Recognising a mixed strand-and-helix surface on dihydroneopterin aldolase

A protein surface that is partly greasy and partly polar sets a binder two tasks at once. It must cover the nonpolar side chains, and it must also give partners to the charges and backbone groups between them. The target here, 7,8-dihydroneopterin aldolase from Clostridia, an enzyme of folate biosynthesis, presents such a surface. One side is strand, with a lysine beside leucine, tyrosine and valine. The other is helix, where serine, tyrosine and glycine lead to a valine and a glutamate. The binder is a nanobody, numbered sequentially along its chain. Every structure and every outcome below is computed; nothing has been measured, and whether any of these designs really binds is unknown.

Target sequence: MPFWEKVKEMDGRITLKGIKLYGFHGILPHERKKGQVFEIDVEVDLIWDKGIFRDTLENTVDYSQIYGAVVEVFNSKRYNLIEALACTLAERIIRDFPVKKVEVRVRKPNAPVGGQIDFAEVSAVMYGDLRDS
Starting nanobody sequence: QVQLQESGGGLVQPGGSLRLSCAASGSISSFYLMGWYRQPPGKQREWVATIDRNDYAVYADSVKGRFAISRDNAKNTVYLQMNDLKPEDTAVYYCNAIEGRDVSWGQGTQVTVSS

The predicted pose of the binder on its target:
């Protein structure tokens, strides 16, 4: 088989950065009652084969569907810990999309850490079944 | 900060319809996200629907197929069309808007679904 007939895989990444959602996550009474704006980043790693050059959605992941999944998870339950929210988001994305890796970052402004900071951020990374050698 | 005012609530029978309006005191075209939330009697406020500035809408499972969120930038108003209303939809309905890190809330409008 000629060398150029062998399909080469391309490592790809899709990033949704700076998703802003209003929610009531947190353990403090004012967080549960008043809520706040959270920021979320999603990075997914996937593999594109030569089919990507057909320029059709069937050869990639539709990032608008990733965004919809983020909004659904974020709003379906109130979380005490943004760690739990980040992990649940990562699990949902790995489950629903054909990606080899996801990283989710969740930022909470004015976190109660005993001093002033711009935000607290947690990151969750999960690996899917589509990892190839 | 923009002021938001909800209207259109009232008493309706099960299976009925209502349209809620959320009028803003200024332009809504720059808002990152607008939404509807509700607080049922004795419960915490819960999310109903959101719409972004590209008119991409997302809904809570409990209202999918029955409720529709929309916006009219010319009128600076966000709407919630509520169809096939059920007793469990009874709540105070609030709208909000996100601009940057700032959030504005309306004062709420009561929706009561009762026979």
């Amino acid at each position: 088989m000629p060398f150029w007939e062998k399909v080469k895989e391309m490592d790809g990444r899709i990033t949704l950065k700076g998703i802003k959602l209003y929610g009531f996550h947190g353990i403090l009474p004012h967080e549960r009652k008043k809520g706040q704006v959270f920021e979320i980043d999603v990075e997914v790693d996937l593999i594109w084969d030569k089919g990507i050059f057909r320029d059709t959605l069937e050869n990639t992941v539709d990032y608008s569907q990733i965004y919809g999944a983020v909004v659904e998870v974020f709003n379906s339950k109130r979380y005490n810990l943004i760690e739990a929210l980040a992990c649940t988001l990562a699990e949902r994305i790995i489950r629903d999309f054909p990606v080899k890796k996801v990283e989710v970052r969740v930022r909470k402004p004015n976190a109660p850490v005993g001093g002033q900071i711009d935000f607290a951020e947690v990151s969750a990374v999960m690996y899917g079944d589509l990892r190839d050698s | 900060q923009v002021q938001l005012q909800e209207s259109g609530g009232g008493l309706v029978q099960p299976g009925g319809s209502l349209r809620l309006s959320c009028a803003a005191s200024g332009s809504i075209s720059s808002f990152y996200l607008m939404g509807w939330y509700r607080q049922p009697p004795g419960k915490q406020r819960e999310w109903v629907a959101t719409i972004d500035r590209n008119d991409y809408a997302v809904y809570a499972d409990s209202v999918k197929g029955r409720f529709a969120i929309s916006r009219d930038n010319a009128k600076n108003t966000v709407y919630l069309q509520m169809n096939d209303l059920k007793p469990e939809d009874t709540a105070v309905y609030y709208c909000n808007a996100i601009e940057g890190r700032d959030v504005s809330w309306g004062q709420g409008t009561q929706v009561t679904v009762s026979s």

In the starting model, the binder's CDR1 and CDR3 face the target's strands, with Ile98 on Leu21, Tyr22 and Val37. CDR2 faces the helices, with Tyr56 on Tyr67 and Val58 on Val71. The framework adds Trp47 on Val71 and Asn75, and a salt bridge from Lys64 to the target's Glu72. Each mutant below is compared with the baseline, the best design so far.

1. The first mutant is Y32L + Y56S, in CDR1 and CDR2, and its predicted affinity decreases. In the baseline, Tyr32 packs on the target's Lys20 and its side chain hydrogen-bonds to that residue's backbone, while Tyr56 does the same with the backbone of Ser64 and packs on Tyr67. Neither replacement can be placed reliably, so the contacts cannot divide the blame. Both mutations remove an aromatic ring, which may matter. The baseline stands.

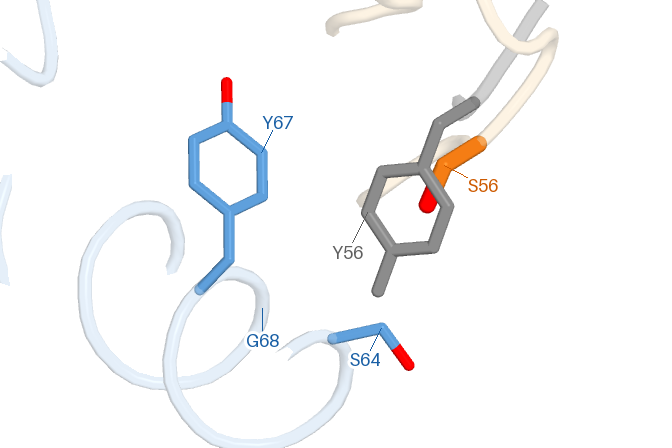
The Y56S mutation near target residues Ser64, Tyr67 and Gly68, with the old side chain in gray, the new one in orange and the target in blue. Dashes in these pictures mark polar contacts in a single prediction; some don't hold up in repeat predictions, and the text doesn't count them.

2. Y56F + R101S pairs a CDR2 mutation with one in CDR3, and the modelled interface improves. Phe56 gives up the hydrogen bond to Ser64 but packs on the target's Ser64, Tyr67 and Gly68. Arg101 had packed on Pro109; Ser101 only grazes Val37. Elsewhere, the binder's Tyr32 gains a hydrogen bond to the backbone of Gly18. A nonpolar ring plausibly suits the packing at position 56, though the two mutations are not separated. This mutant becomes the baseline.

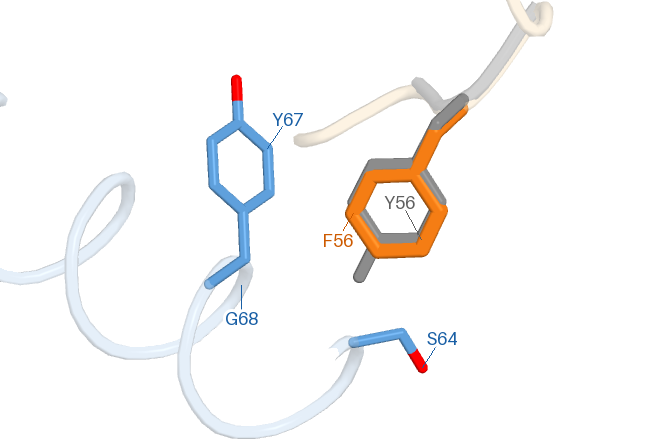
The Y56F mutation near target residues Ser64, Tyr67 and Gly68.

3. For Y32E + L33T, two neighbours in CDR1, the predicted effect is positive. Tyr32 had hydrogen-bonded to the backbones of the target's Gly18 and Lys20; Glu32 loses both bonds but still packs on Lys20. Leu33 made only slight contacts, whereas the side chain of Thr33 hydrogen-bonds to the backbone of Lys20. The binder's Ile98 now packs on Lys20 too. Threonine's small polar side chain may suit this backbone partner better than leucine, but the gain belongs to the pair. Both mutations are carried forward.

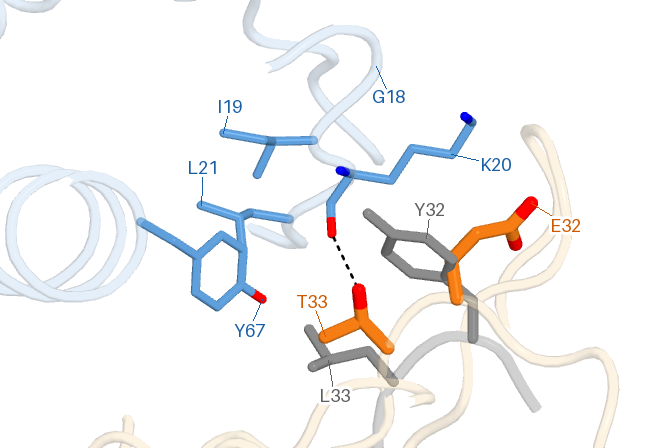
The Y32E and L33T mutations near target residues Gly18, Ile19, Lys20, Leu21 and Tyr67.

4. With V58M + I98Y, in CDR2 and CDR3, predicted affinity decreases sharply. Val58 packs on the target's Val71 and Glu72, and Ile98 covers Lys20, Leu21, Tyr22 and Val37. The model places neither new side chain with confidence, so no contact explains the fall. Both are larger than the residues they replace, and crowding is one possible cause. The baseline is unchanged.

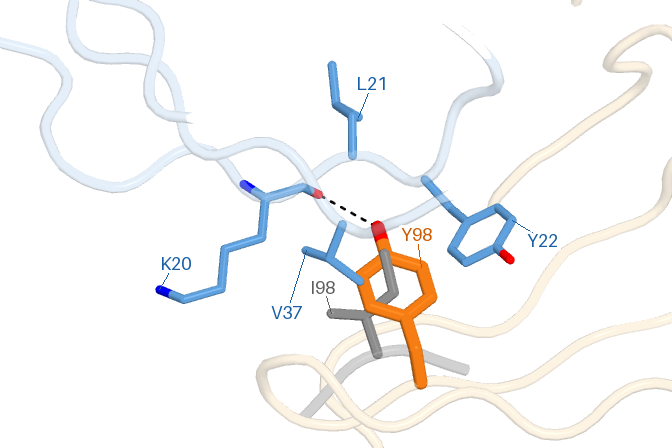
The I98Y mutation near target residues Lys20, Leu21, Tyr22 and Val37.

5. The mutant E32D + I98M changes CDR1 and CDR3, and its modelled interface deteriorates. Asp32 has no steady contact with the target, where Glu32 packed on Lys20. Met98 keeps all four of isoleucine's partners: Lys20, Leu21, Tyr22 and Val37. Aspartate is one carbon shorter than glutamate, which may leave it out of reach, but a cost from methionine cannot be excluded. The baseline stays.

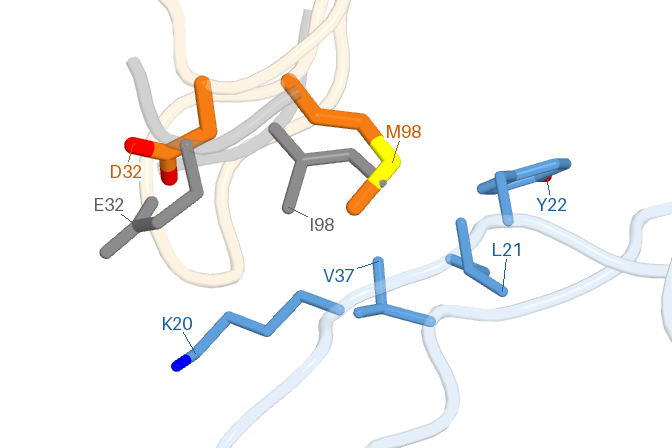
The E32D and I98M mutations near target residues Lys20, Leu21, Tyr22 and Val37.

6. F56S + I98F, in CDR2 and CDR3, has a strongly negative predicted effect. Phe56 packed on the target's Ser64, Tyr67 and Gly68; Ser56 holds none of them steadily. Phe98 retains the four contacts of Ile98. Around them, Glu32 leaves Lys20, Trp47 leaves Val71, and the binder's Asp61 comes close to Glu72, a like charge; Thr50 gains packing on Val71. Serine is probably too small to replace the lost ring, though Phe98 may also contribute. The mutant is set aside.

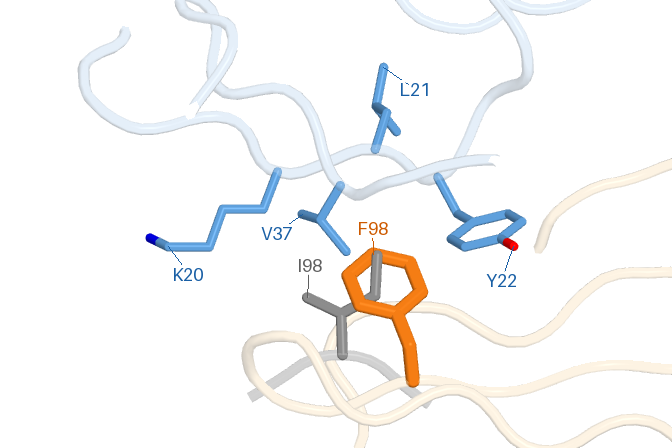
The I98F mutation near target residues Lys20, Leu21, Tyr22 and Val37.

7. In T33E + G100L, which alters CDR1 and CDR3, predicted affinity falls by a large margin. Thr33 hydrogen-bonds through its side chain to the backbone of the target's Lys20, while Gly100 makes only slight contact with Lys20 and Val37. Neither replacement is placed reliably, so the contacts give no explanation. Glutamate brings bulk and charge to a position held by a small neutral residue, which may disturb it. The baseline remains.

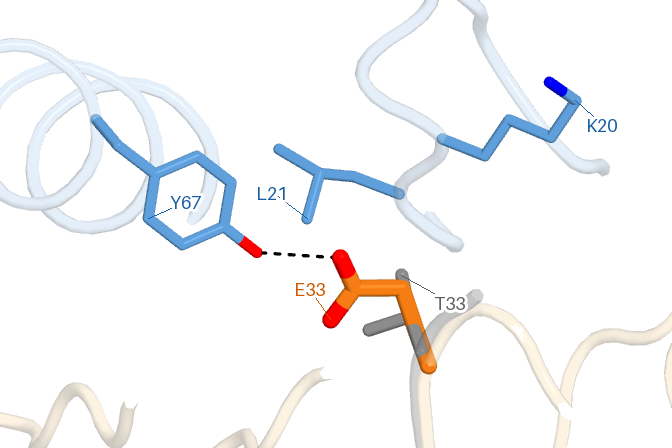
The T33E mutation near target residues Lys20, Leu21 and Tyr67.

8. The triple mutant F56Y + G100N + V103I, one mutation in CDR2 and two in CDR3, has a negative predicted effect. Tyr56 keeps the packing on the target's Ser64, Tyr67 and Gly68 and adds a hydrogen bond to the backbone of Ser64. Ile103 still packs on Tyr22, and Asn100 loses only the slight contacts of glycine. These contacts do not explain the decline, and the baseline is kept.

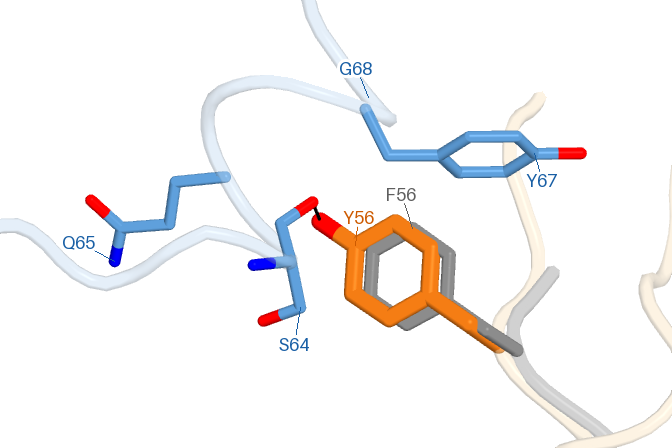
The F56Y mutation near target residues Ser64, Gln65, Tyr67 and Gly68.

9. D52L + N96I puts nonpolar side chains into CDR2 and CDR3, and the modelled interface deteriorates. Slight contacts become real packing: Leu52 on the target's Tyr67 and Ile96 on Tyr22. The binder's Tyr37 also gains a hydrogen bond to Asn75. Yet Phe56 loses its packing on Ser64 and Tyr67, and Glu32 its packing on Lys20. The new nonpolar contacts perhaps fail to repay those losses. The baseline does not change.

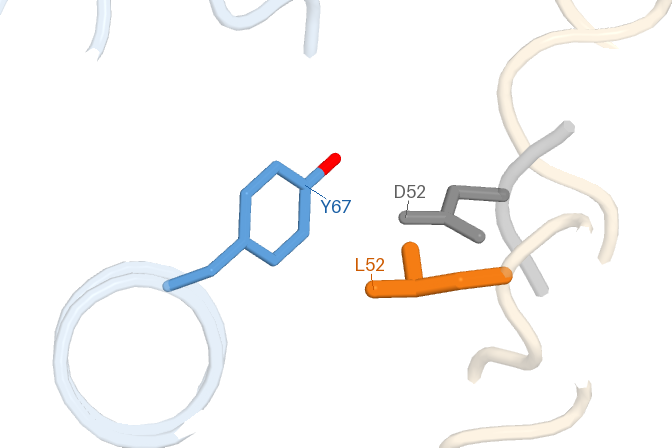
The D52L mutation near target residue Tyr67.

10. F56L + V58A trims two CDR2 side chains, and predicted affinity decreases. Leu56 still packs on the target's Ser64 and Tyr67 but no longer on Gly68. Ala58 keeps Val71 and loses Glu72. Smaller side chains offer less surface to pack, a reasonable explanation that does not say which mutation costs more. Neither is carried forward.

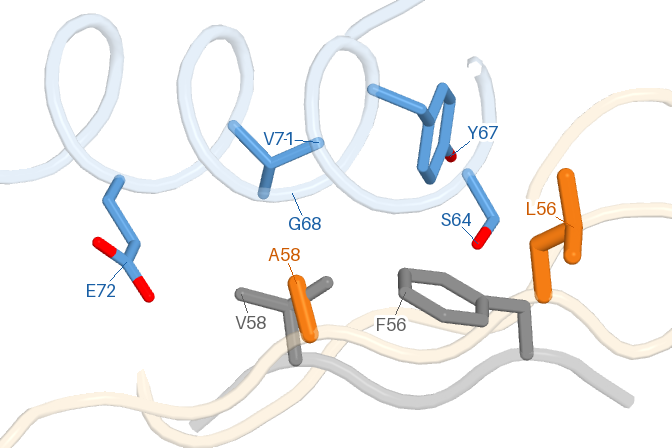
The F56L and V58A mutations near target residues Ser64, Tyr67, Gly68, Val71 and Glu72.

11. When I98F + V103G changes two CDR3 positions, the predicted effect is negative. Phe98 again preserves the contacts with the target's Lys20, Leu21, Tyr22 and Val37. Val103 had packed on Tyr22, which Gly103 only grazes, while the binder's Trp47 gains packing on Glu72. Glycine has no side chain to cover the tyrosine, a likely part of the loss. The baseline holds.

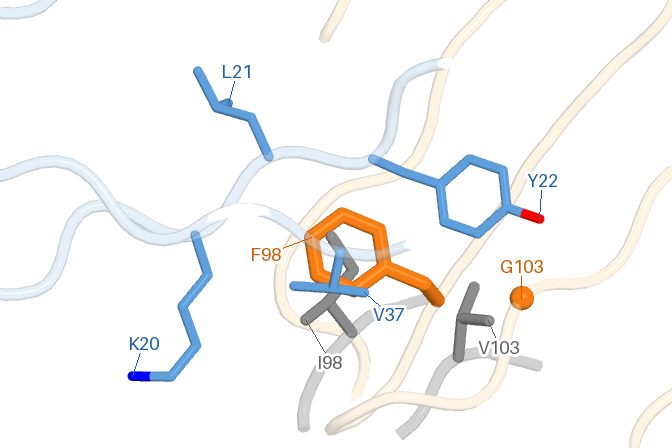
The I98F and V103G mutations near target residues Lys20, Leu21, Tyr22 and Val37.

12. F56W + G100I + V103A combines one CDR2 mutation with two in CDR3, and predicted affinity increases. Trp56 packs on the target's Tyr63, Ser64 and Tyr67, gaining the first and giving up Gly68. The binder's Val58 now reaches Tyr67 and Gly68, and Asn96 packs on Tyr22. Ala103 keeps its hold on Tyr22; Ile100 merely brushes Lys20. Tryptophan's larger aromatic surface may help, but nothing isolates it from its partners. All three mutations enter the baseline.

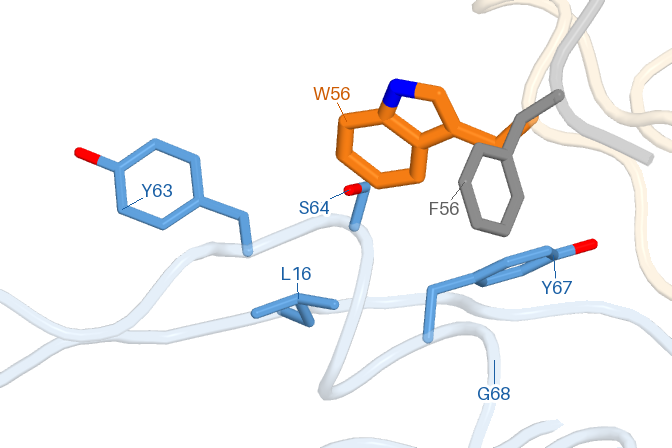
The F56W mutation near target residues Leu16, Tyr63, Ser64, Tyr67 and Gly68.

13. T33Y + D52Y + W56S, one mutation in CDR1 and two in CDR2, makes the modelled interface much worse. The baseline has Thr33 bonded to the backbone of the target's Lys20, Asp52 packed on Tyr67, and Trp56 on Tyr63, Ser64 and Tyr67. None of the replacements has a dependable position. Serine again removes a large ring at position 56, a plausible cost that cannot be separated from the two new tyrosines. The baseline stands.

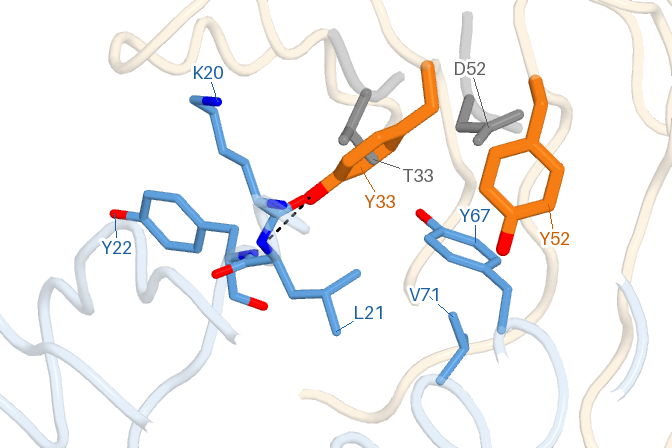
The T33Y and D52Y mutations near target residues Lys20, Leu21, Tyr22, Tyr67 and Val71.

14. The mutant T33D + I100W, in CDR1 and CDR3, shows a large drop in predicted affinity. Thr33 loses its modelled hydrogen bond to the backbone of the target's Lys20, and Ile100 had only slight contact there. Neither new side chain settles into a trustworthy position. A negative charge may be poorly tolerated at position 33, but bulky Trp100 could equally be responsible. The baseline is retained.

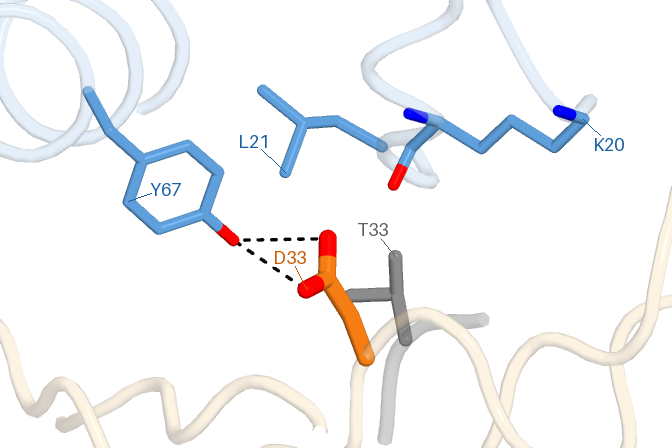
The T33D mutation near target residues Lys20, Leu21 and Tyr67.

15. For E32Y + I100R + S101R, in CDR1 and CDR3, the predicted effect is essentially neutral. Tyr32 packs on the target's Lys20 but loses glutamate's salt bridge to it. Arg101 exchanges serine's hydrogen bond to Glu39 for one to the backbone of Pro109, and keeps both the packing on Pro109 and the bond from its own backbone to Asn110. Arg100 touches Lys20 and Val37 only lightly. Gains and losses may simply offset each other. With no improvement, the baseline stays.

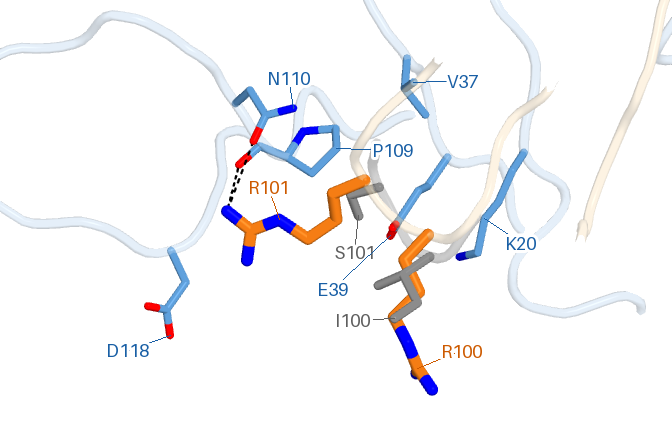
The I100R and S101R mutations near target residues Lys20, Val37, Glu39, Pro109, Asn110 and Asp118.

16. T50L + I100V + D102Y, one mutation in CDR2 and two in CDR3, has a strongly negative predicted effect. Leu50 packs on the target's Tyr67 as well as Val71, where Thr50 reached only Val71. Val100 and Tyr102 make slight contacts at most. Meanwhile Asp52 loses its packing on Tyr67, and Ser101 loses its backbone bond to Asn110. Larger Leu50 may displace its neighbour Asp52, but the contacts only partly explain so large a fall. The baseline is unchanged.

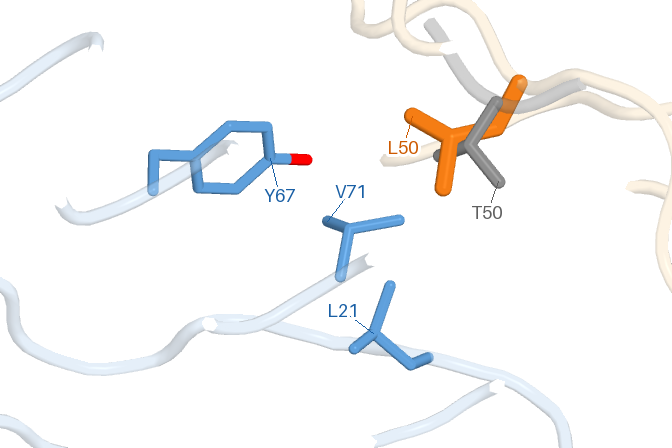
The T50L mutation near target residues Leu21, Tyr67 and Val71.

The best design overall is therefore the mutant from paragraph 12, which carries Y32E + L33T + Y56W + G100I + R101S + V103A relative to the start. Its predicted affinity is far higher than that of the starting nanobody.

Final nanobody sequence: QVQLQESGGGLVQPGGSLRLSCAASGSISSFETMGWYRQPPGKQREWVATIDRNDWAVYADSVKGRFAISRDNAKNTVYLQMNDLKPEDTAVYYCNAIEISDASWGQGTQVTVSS

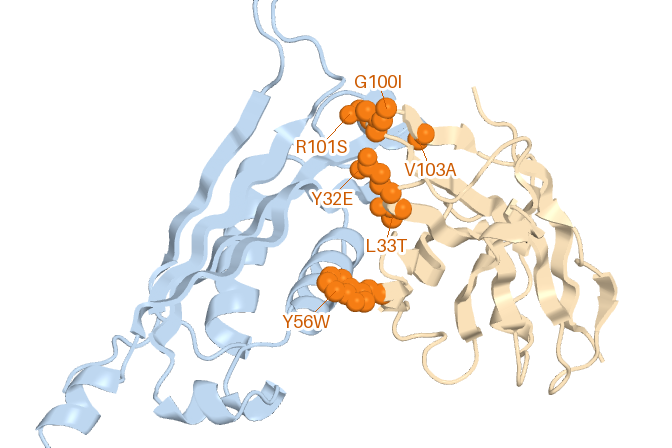
The whole final complex, with the target in pale blue, the binder in pale orange and the side chains that differ from the start as orange spheres.

What does this target want from a binder? On the helical side, the predictions favor a large aromatic residue at binder position 56, packed against Tyr63, Ser64 and Tyr67. Tryptophan is in the best design, and every mutant with serine or leucine there loses ground. Beside it, valine at position 58 is favored over methionine or alanine, and the original Thr50 and Asp52 over the larger residues tried. Lys64 pairs with Glu72, and Trp47 packs on Val71 and Asn75; neither was varied.

On the strand side, the predictions favor a small, neutral, hydrogen-bonding threonine at position 33, facing the backbone of Lys20. Glutamate, aspartate and tyrosine there all coincide with large losses. Position 32 should cover Lys20: glutamate can add a salt bridge, tyrosine appears in a mutant of similar standing, and aspartate loses contact. Isoleucine at position 98 remains the choice over Lys20, Leu21, Tyr22 and Val37, although methionine and phenylalanine keep those contacts and their poorer results are not explained. Position 103 needs a small nonpolar side chain on Tyr22, such as alanine or valine, rather than glycine. Position 101 works with serine near Glu39 and Pro109, and arginine may serve too.

The main things to avoid are lost aromatic surface at position 56, charge or bulk at position 33, and new greasy contacts that cost existing ones. Since every mutant joins at least two mutations, these remain preferences drawn from predictions, not proven effects of single residues.